# Design review: a nanobody against a DUF6968 domain-containing protein from Nocardia

The target is a DUF6968 domain-containing protein from Nocardia; the sequence used here may be one domain of it.

Target sequence: MTEPLIDFKRDVGPFGDPVATRELTSEVHGGPVIVAVGKPRPHPSLERTWFCPWRIEGIEDQPISGSPGVGIDGWQALDAAMEIAGAALQGSGHPVNFHGGPPGIRGMSSD

The binder is a nanobody, a single antibody domain that meets its target mainly through three loops, CDR1, CDR2 and CDR3.

Starting binder sequence: DVQLQASGGGSVQAGGSLRLSCVASQNLENAIFMGWYRQVPGSQRERVALIADDDTYYAGSVEGRFTISRDNAKNSIYLQMNNLKPEDSAVYYCRAYLSRSYWGQGTQVTVSS

A model of the two together, with the target as the first chain:
């Protein structure tokens, strides 16, 4: 019998300090919606695996989060994190703008 | 090198359904994320649905009508599209992100009033 594996994608530790943020304006409440990515980090036990956490603040009472970006290095993990975070923002259905214009988030239409 | 082959597009009446399929030339178990994107002439390609691990995400315009899924045993990604509207007419592209991003060739969906 093997012990259950830890779901490392969700149990990656604290977000820490963000390495990049984009502050958007909510068209619902007028305040900030902050999309952030944290520092890409190597997986402590898996070879050739990096992860990059992400979060979105300002839509719900708690930050929105989910599976981190992953990759064979920090570059790929970060790239994946930005795509997944963009999908999560889009899927929230919360209308936002960036200085009155399109949010500039990957995969979101400017329509 | 990964090849993605999209199929399942076609013409349907508004309210109809289609199921798009995307078959990869190799295993997708290690894909970081997979998704479906669509593009109409003159517009940017937009993300419609994305799956990362067990998390799924949808554009608001398709929420509740479209379902992304995968079948790793068949190296396949699917998009079930229900209650189709003329606004859903576009070329649909599948995407799998492994060592880099791989894209399918596209499949046309046309929804008539």
């Amino acid at each position: 019998m093997t012990e259950p594996l830890i779901d490392f994608k969700r149990d990656v530790g604290p977000f820490g300090d963000p390495v990049a943020t984009r502050e958007l304006t909510s068209e619902v409440h007028g305040g900030p919606v902050i999309v952030a990515v944290g520092k890409p980090r190597p997986h402590p036990s898996l070879e050739r695996t990096w992860f990059c956490p992400w979060r979105i603040e300002g839509i719900e009472d708690q930050p929105i989060s989910g599976s981190p970006g992953v990759g064979i290095d920090g570059w790929q993990a970060l790239d994946a994190a930005m795509e997944i975070a963009g999908a999560a923002l889009q899927g929230s259905g919360h209308p936002v703008n960036f200085h009155g214009g399109p949010p500039g988030i990957r995969g979101m239409s400017s329509d | 090198d990964v090849q993605l082959q999209a199929s399942g597009g076609g013409s349907v009446q508004a309210g109809g359904s289609l199921r798009l399929s995307c078959v990869a030339s190799q295993n997708l178990e290690n894909a970081i994320f997979m998704g479906w994107y669509r593009q109409v002439p003159g517009s940017q390609r937009e993300r419609v649905a994305l799956i990362a691990d067990d998390d799924t995400y949808y554009a608001g315009s398709v929420e509740g009508r479209f379902t992304i899924s995968r079948d790793n045993a068949k190296n396949s990604i699917y998009l079930q599209m229900n209650n189709l509207k003329p606004e859903d007419s576009a070329v649909y592209y599948c995407r799998a992100y492994l060592s880099r991003s791989y894209w399918g060739q596209g499949t046309q969906v046309t929804v008539s009033s």

Residues are numbered sequentially along each chain, not by an antibody scheme. Both the structures and the direction of every binding change described here are computed, and no measurement has confirmed them.

The starting design sits against a target helix running roughly from Gln76 to Gly91, with neighboring strand and loop residues around it. On the binder side, framework Arg47 pairs with target Glu83 and hydrogen-bonds to the target backbone at Gly86 and Arg106. CDR1 places Ile32 on target Val70 and Gln76, and Phe33 on target Ala80 and Glu83. CDR2 lays Leu50 and Tyr57 along the small residues of the helix, while its Asp55 reaches target Arg10 and Ser67. CDR3 brings Arg95 to target Glu83 and Tyr97 to target Gln76, Asp79 and Ala80. Each round below changes the running best, which at first is this starting design.

## Round 1: Arg95 to Asn

The sequence containing Arg95 to Asn is predicted to bind the target far more loosely. Arg95, in CDR3, forms a salt bridge with target Glu83 in the running best. With Asn there, the model no longer settles on a dependable arrangement of the two proteins, so no new contacts can be read. Asn is shorter and uncharged, so the likely cost is the loss of that charge pairing. The starting design remains the running best.

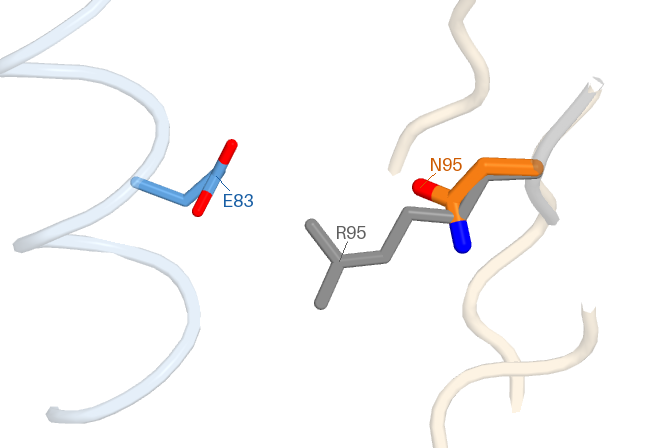
Arg95 to Asn, laid onto the earlier design's pose, with the old side chain in gray, the new one in orange and target Glu83 in blue. These views use one predicted model apiece and draw its polar contacts as dashes; the text goes by what most predictions agree on, which may be fewer bonds.

## Round 2: Leu50 to Ile

Binding after Leu50 to Ile is predicted to be much weaker. Leu50, in CDR2, rests on target Ala87, a small residue on the helix. Ile is just as greasy and the same size, but it branches closer to the backbone, and the modelled complex loses its definition. The inference is that side-chain shape matters here as well as hydrophobicity. The starting design is kept.

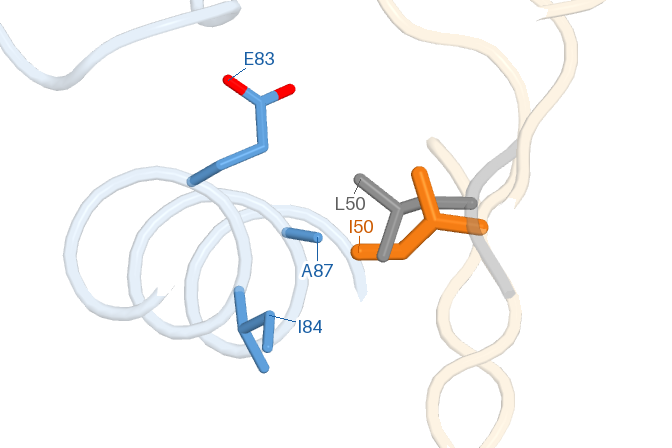
Leu50 to Ile, shown with target Glu83, Ile84 and Ala87.

## Round 3: Tyr57 to Leu

Applied to the running best, Tyr57 to Leu is predicted to disfavor binding strongly. Tyr57 is a CDR2 residue whose ring covers target Ile84, Ala87 and Ala88. Leu is hydrophobic too, but smaller and without a ring, and the prediction offers no reliable placement for it. A plausible reason is that Leu cannot cover as much of this helix surface. The starting design still stands.

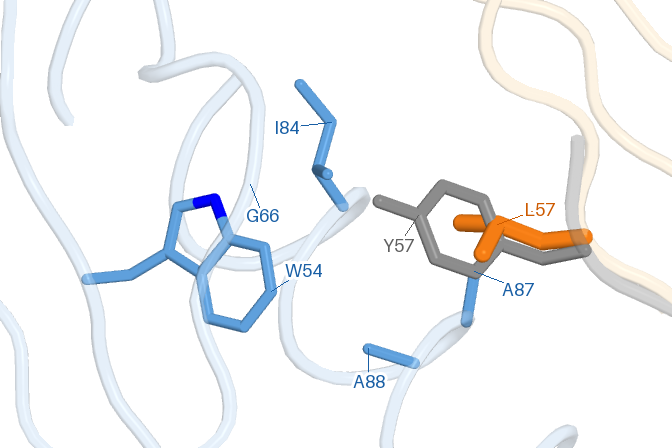
Tyr57 to Leu, laid onto the earlier design's pose, with target Trp54, Gly66, Ile84, Ala87 and Ala88.

## Round 4: Asp53 to Gly

Quick pass on Asp53 to Gly: it is predicted to help binding, by a plain margin. Asp53, in CDR2, sits near target Asp7, putting two negative charges close together. Gly has no side chain, and it makes only a slight contact with target Ser67. The gain probably comes from removing the repulsion rather than from adding a new attraction. This substitution is carried forward, and the design with Gly53 becomes the running best.

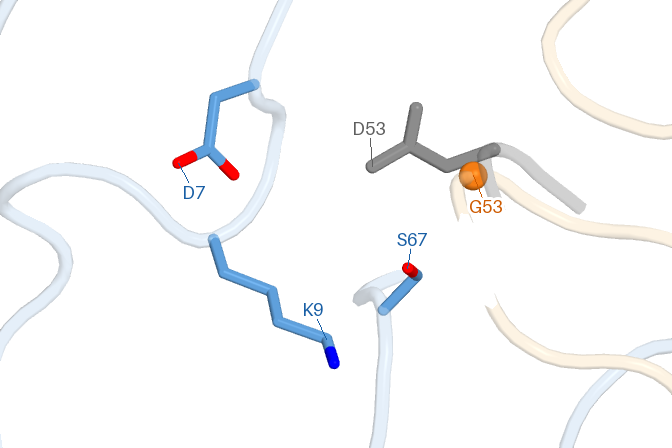
Asp53 to Gly, shown with target Asp7, Lys9 and Ser67.

## Round 5: Tyr97 to Arg

The sequence containing Tyr97 to Arg is predicted to bind the target with about unchanged tightness. In the running best, Tyr97 of CDR3 packs against target Gln76 and Ala80 and hydrogen-bonds to target Asp79. Arg97 trades this for a salt bridge with Asp79, but it also comes near target Arg106, another positive charge. Elsewhere, binder Tyr37 and Arg47 lose their polar contacts with target Glu83. The new salt bridge may roughly offset these losses. Tyr97 stays in the running best.

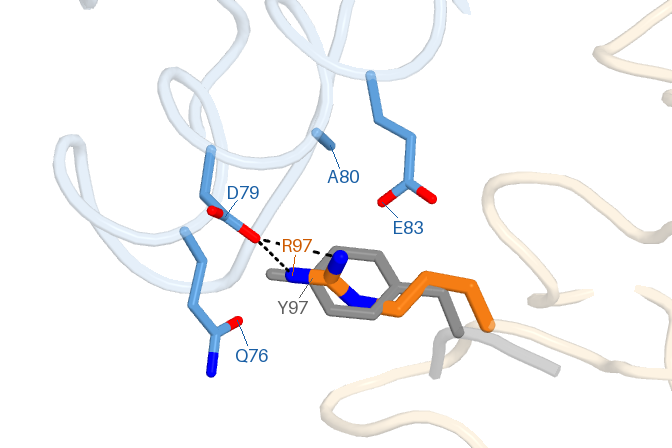
Tyr97 to Arg, shown with target Gln76, Asp79, Ala80 and Glu83.

## Round 6: Tyr57 to Asp with Tyr58 to Leu

Binding after Tyr57 to Asp and Tyr58 to Leu together is predicted to be much weaker. Both residues are in CDR2. Tyr57 covers target Ala87 and Ala88, whereas Tyr58 only grazes target Gln90 and Gly91. The double variant yields no trustworthy interface. Putting a charged Asp against alanines is a likely problem, but the pair was tried together, so the loss cannot be assigned to either residue. Neither substitution is kept.

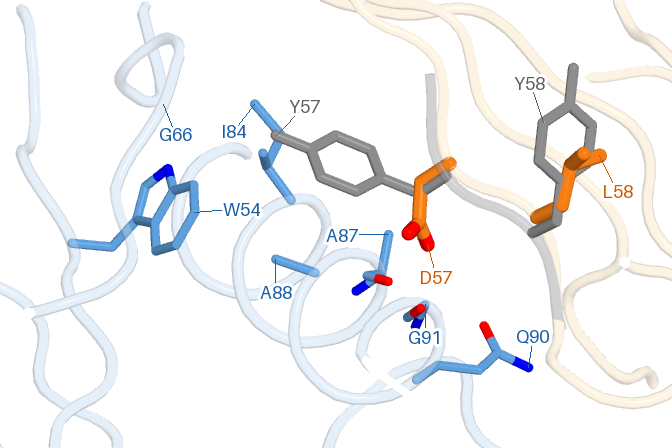
Tyr57 to Asp and Tyr58 to Leu, laid onto the earlier design's pose, with target Trp54, Gly66, Ile84, Ala87, Ala88, Gln90 and Gly91.

## Round 7: Asp55 to Gly

Applied to the running best, Asp55 to Gly is predicted to disfavor binding, by a plain margin. Asp55, in CDR2, now forms a salt bridge with target Lys9 and hydrogen-bonds to both the side chain and the backbone of target Ser67. Gly55 keeps only a faint touch on Ser67. Losing the charged side chain, and with it these polar contacts, is the probable cause. Asp55 is retained.

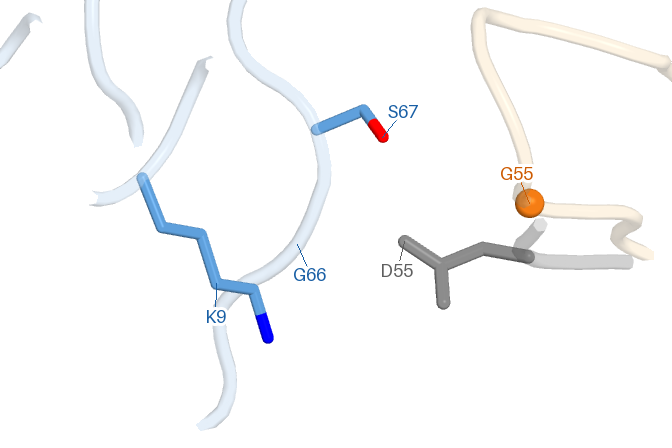
Asp55 to Gly, shown with target Lys9, Gly66 and Ser67.

## Round 8: Asn30 to Lys with Leu50 to Asn

Quick pass on Asn30 to Lys with Leu50 to Asn: the pair is predicted to hurt binding badly. Asn30, in CDR1, lies against target Ile6, and Leu50 packs on target Ile84 and Ala87. With both changed, the computed complex is too uncertain to interpret. Polar Asn is a poor match for the hydrophobic surface under position 50, which may contribute, though the Lys30 change is not separated from it. The running best is unchanged.

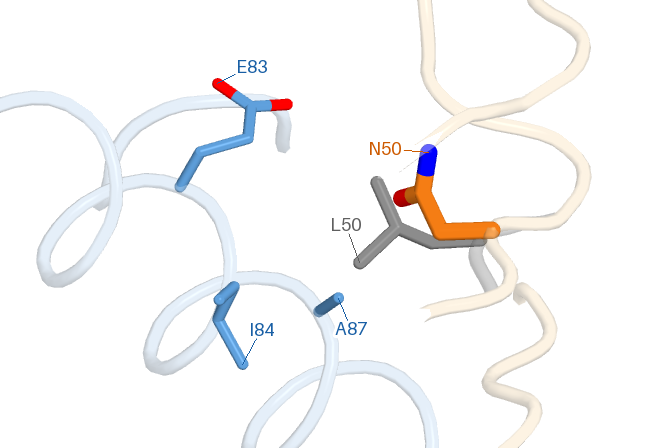
Leu50 to Asn, laid onto the earlier design's pose, with target Glu83, Ile84 and Ala87.

## Round 9: Leu50 to Tyr

The sequence containing Leu50 to Tyr is predicted to bind the target far more loosely. Leu50 again starts from its packing on target Ile84 and Ala87. Tyr is much bulkier, and the model cannot place the resulting complex with any assurance. The space beside the helix probably has little room for a large ring at this position. Leu50 stays.

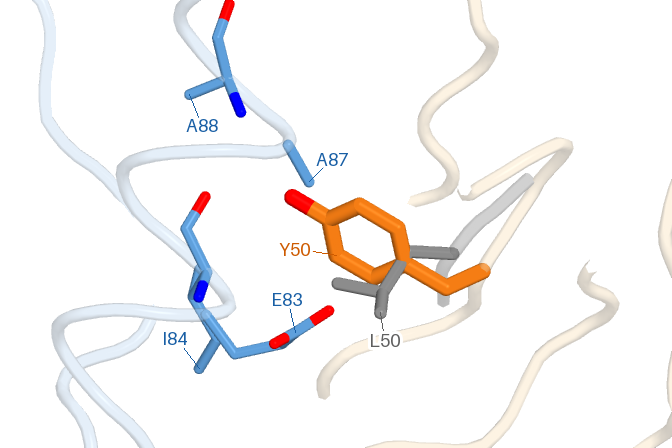
Leu50 to Tyr, laid onto the earlier design's pose, with target Glu83, Ile84, Ala87 and Ala88.

## Round 10: Asn30 to Leu with Tyr57 to Trp

Binding after Asn30 to Leu and Tyr57 to Trp together is predicted to be weaker. Leu30 touches target Ile6 less than Asn30 does. Trp57 keeps target Ala87 and Ala88 and adds target Trp54 and Ile84, while binder Ile32 gains target Gln76 and binder Arg70 gains target Leu5. The contacts therefore grow overall and do not explain the decline, nor can it be pinned on one substitution. The running best keeps Asn30 and Tyr57.

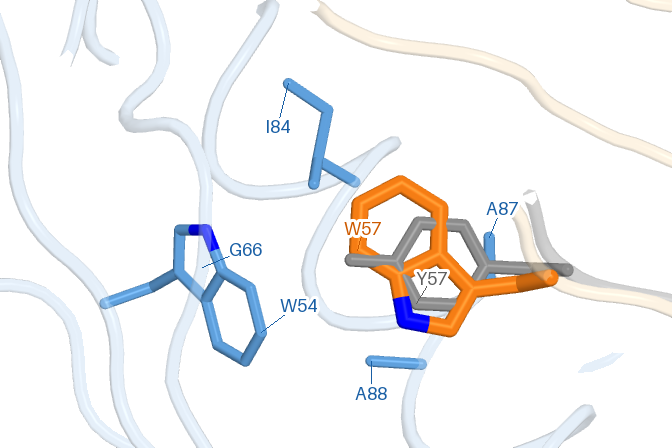
Tyr57 to Trp, shown with target Trp54, Gly66, Ile84, Ala87 and Ala88.

## Round 11: Asp55 to Arg

Applied to the running best, Asp55 to Arg is predicted to disfavor binding, again plainly. Asp55's salt bridge with target Lys9 and its hydrogen bonds to target Ser67 all disappear, leaving Arg55 with a marginal contact to target Ser65. Reversing the charge beside a lysine is the simplest explanation. Asp55 remains in place.

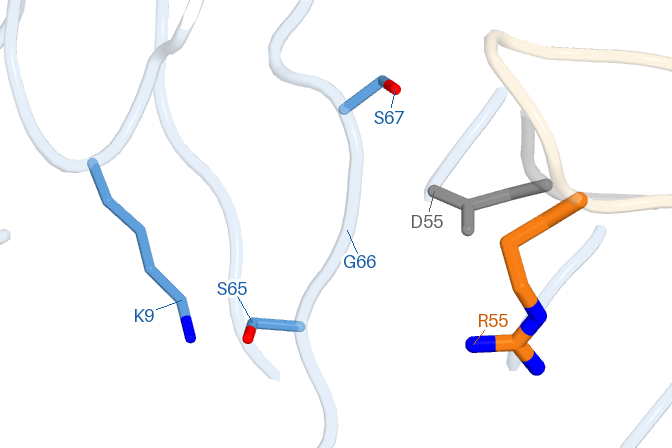
Asp55 to Arg, shown with target Lys9, Ser65, Gly66 and Ser67.

## Round 12: Leu50 to Phe with Asp55 to Glu

Quick pass on Leu50 to Phe with Asp55 to Glu: the pair is predicted to hurt binding severely. Leu50 packs on target Ile84 and Ala87, and Asp55 holds target Lys9 and Ser67. Once both change, no well-defined interface is predicted. Glu keeps the negative charge but is longer, and Phe is larger than Leu, so a size mismatch is possible at either position. The test does not say which matters more. Both original residues are kept.

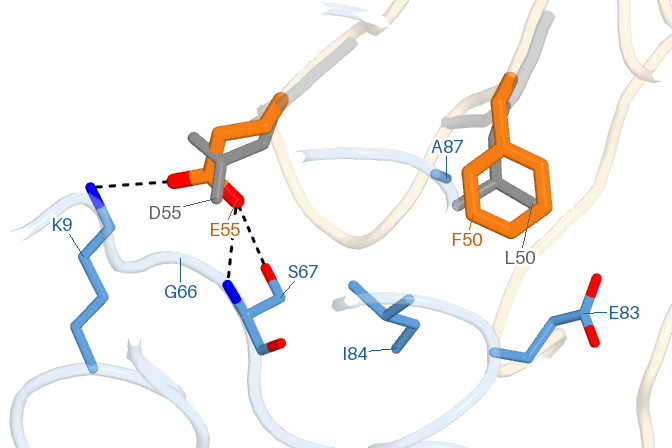
Leu50 to Phe and Asp55 to Glu, shown with target Lys9, Gly66, Ser67, Glu83, Ile84 and Ala87.

## Round 13: Tyr58 to Asn with Tyr97 to Glu

The sequence containing Tyr58 to Asn and Tyr97 to Glu is predicted to bind the target about as tightly as before. Asn58 keeps the same slight contact with target Gln90 and Gly91. Glu97 gives up Tyr97's packing on target Gln76 and Ala80 and sits near target Asp79, a like charge. That exchange looks unfavorable, so the contacts do not account for the even result. Neither substitution is carried forward.

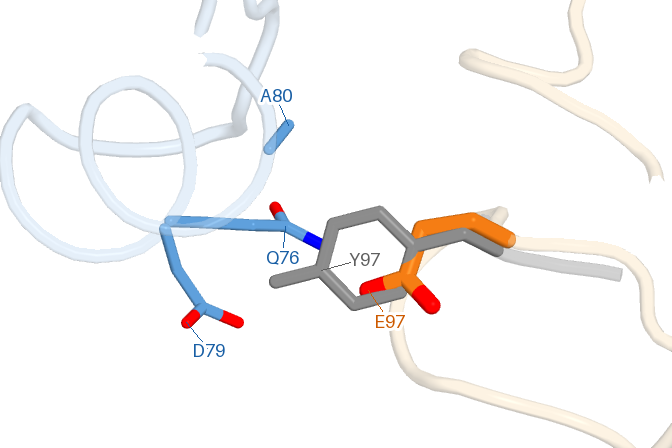
Tyr97 to Glu, shown with target Gln76, Asp79 and Ala80.

## Round 14: Ile32 to Tyr with Ser99 to Ile

Binding after Ile32 to Tyr and Ser99 to Ile together is predicted to be much stronger. In CDR1, Ile32 packs only on target Val70. Tyr32 covers target Val70, Gly71 and Gln76, and its side chain hydrogen-bonds to the backbone of target Ile72. In CDR3, residue 99 keeps the same hydrogen bond from its own backbone to target Gln76. The larger, partly polar Tyr32 offers the clearer explanation, but Ile99 was not tested alone. Both are carried forward into a new running best.

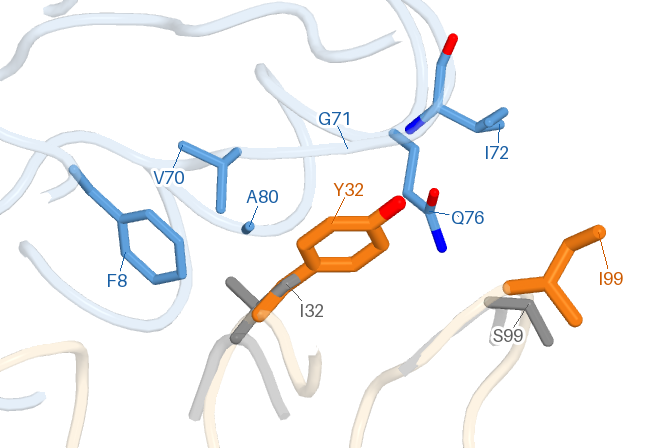
Ile32 to Tyr and Ser99 to Ile, shown with target Phe8, Val70, Gly71, Ile72, Gln76 and Ala80.

## Round 15: Tyr97 to Arg, on the new background

Applied to the running best, Tyr97 to Arg is now predicted to disfavor binding plainly. Arg97 again forms a salt bridge with target Asp79 in place of Tyr97's packing and hydrogen bond. This time, binder Tyr32 loses its packing on target Gln76, and the backbone of binder Leu98 loses its hydrogen bond to the same residue. The salt bridge may not repay those losses around Gln76. Tyr97 stays.

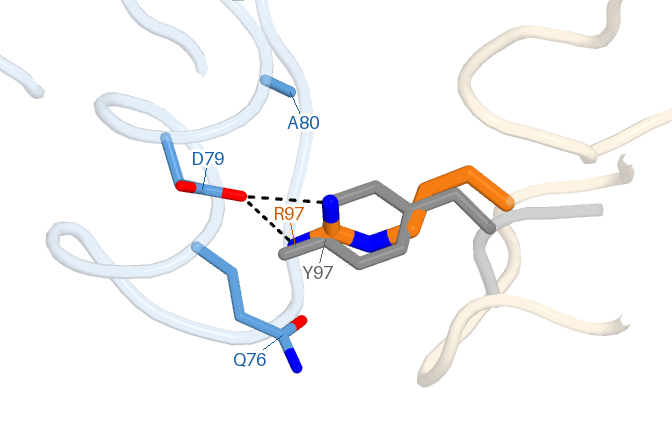
Tyr97 to Arg in the later background, shown with target Gln76, Asp79 and Ala80.

## Round 16: Tyr32 to Gln

Quick pass on Tyr32 to Gln: it is predicted to hurt binding greatly. Gln32 still packs on target Val70 and Gly71 and hydrogen-bonds to target Gln76, but the hydrogen bond to the backbone of target Ile72 is gone. Binder Ile99 gains packing on Ile72. Gln has no aromatic ring to spread over this surface, which may be why the replacement falls short. Tyr32 is kept.

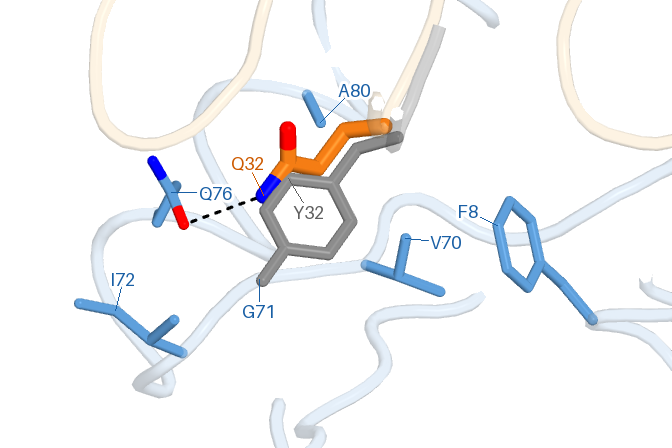
Tyr32 to Gln, shown with target Phe8, Val70, Gly71, Ile72, Gln76 and Ala80.

## Round 17: Tyr97 to Phe

The sequence containing Tyr97 to Phe is predicted to bind the target far more loosely. Phe97 keeps the packing on target Gln76 and Ala80 but, lacking a hydroxyl, loses the hydrogen bond to target Asp79. Binder Tyr32 also loses its contacts with target Gln76 and the backbone of Ile72. These losses fit the direction, though they do not fully explain so large a drop. Tyr97 is retained.

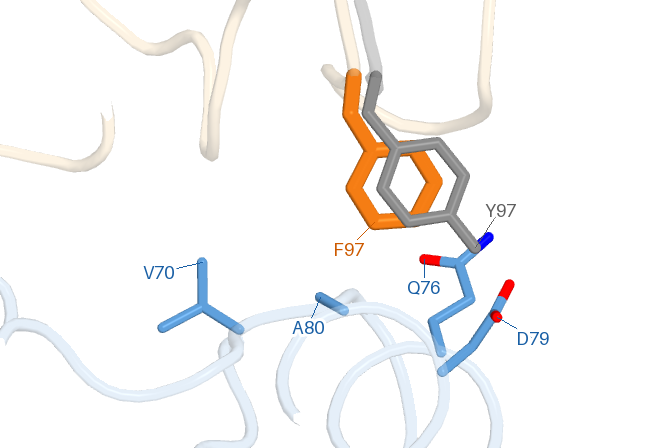
Tyr97 to Phe, shown with target Val70, Gln76, Asp79 and Ala80.

## The overall best design

The overall best is the running best from round 14. It carries Asp53 to Gly, Ile32 to Tyr and Ser99 to Ile, and is predicted to bind far more strongly than the starting design.

Final binder sequence: DVQLQASGGGSVQAGGSLRLSCVASQNLENAYFMGWYRQVPGSQRERVALIAGDDTYYAGSVEGRFTISRDNAKNSIYLQMNNLKPEDSAVYYCRAYLIRSYWGQGTQVTVSS

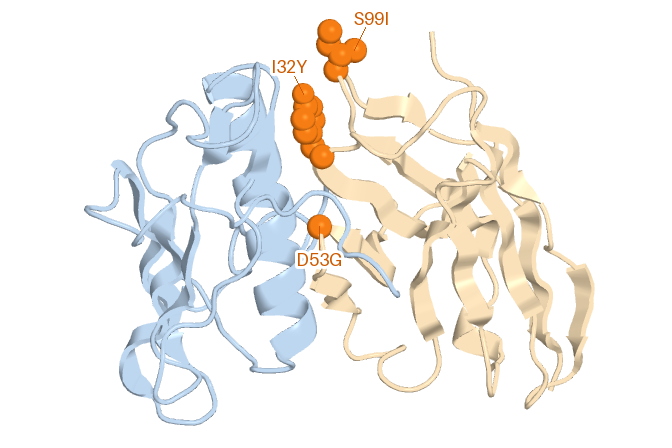
The whole final complex, with the target in pale blue, the binder in pale orange and the side chains that differ from the start as orange spheres.

## What this target wants from a binder

The predictions favor a binder that fits closely along the target helix and places charge selectively around it. At position 50, they favor Leu over target Ile84 and Ala87: Ile and Tyr each fail alone, and Asn and Phe fail in pairs. At position 57, Tyr suits the alanine-rich stretch; Leu is much worse alone, while Asp and Trp were tried only alongside other changes.

At position 55, a short acidic side chain suits target Lys9 and Ser67. Gly and Arg both weaken predicted binding, and the evidence against Glu is clouded by its partner substitution. Nearby, position 53 is better without a negative charge facing target Asp7. At position 95, Arg appears valuable opposite target Glu83, although only Asn was tried instead. Framework Arg47 also engages Glu83, so it is sensible to preserve, but it was never tested.

Position 32 favors Tyr, which combines broad packing near target Val70 and Gln76 with a hydrogen bond to the backbone of Ile72. Gln is a poor substitute, and the separate value of Ile99 remains unknown. Position 97 depends on its surroundings: Arg was neutral before the changes at 32 and 99 and harmful after them. Tyr is the safest choice there in the final design. What to avoid, on these predictions, is reshaping the Leu50 contact, shrinking Tyr57, or removing the acid at 55.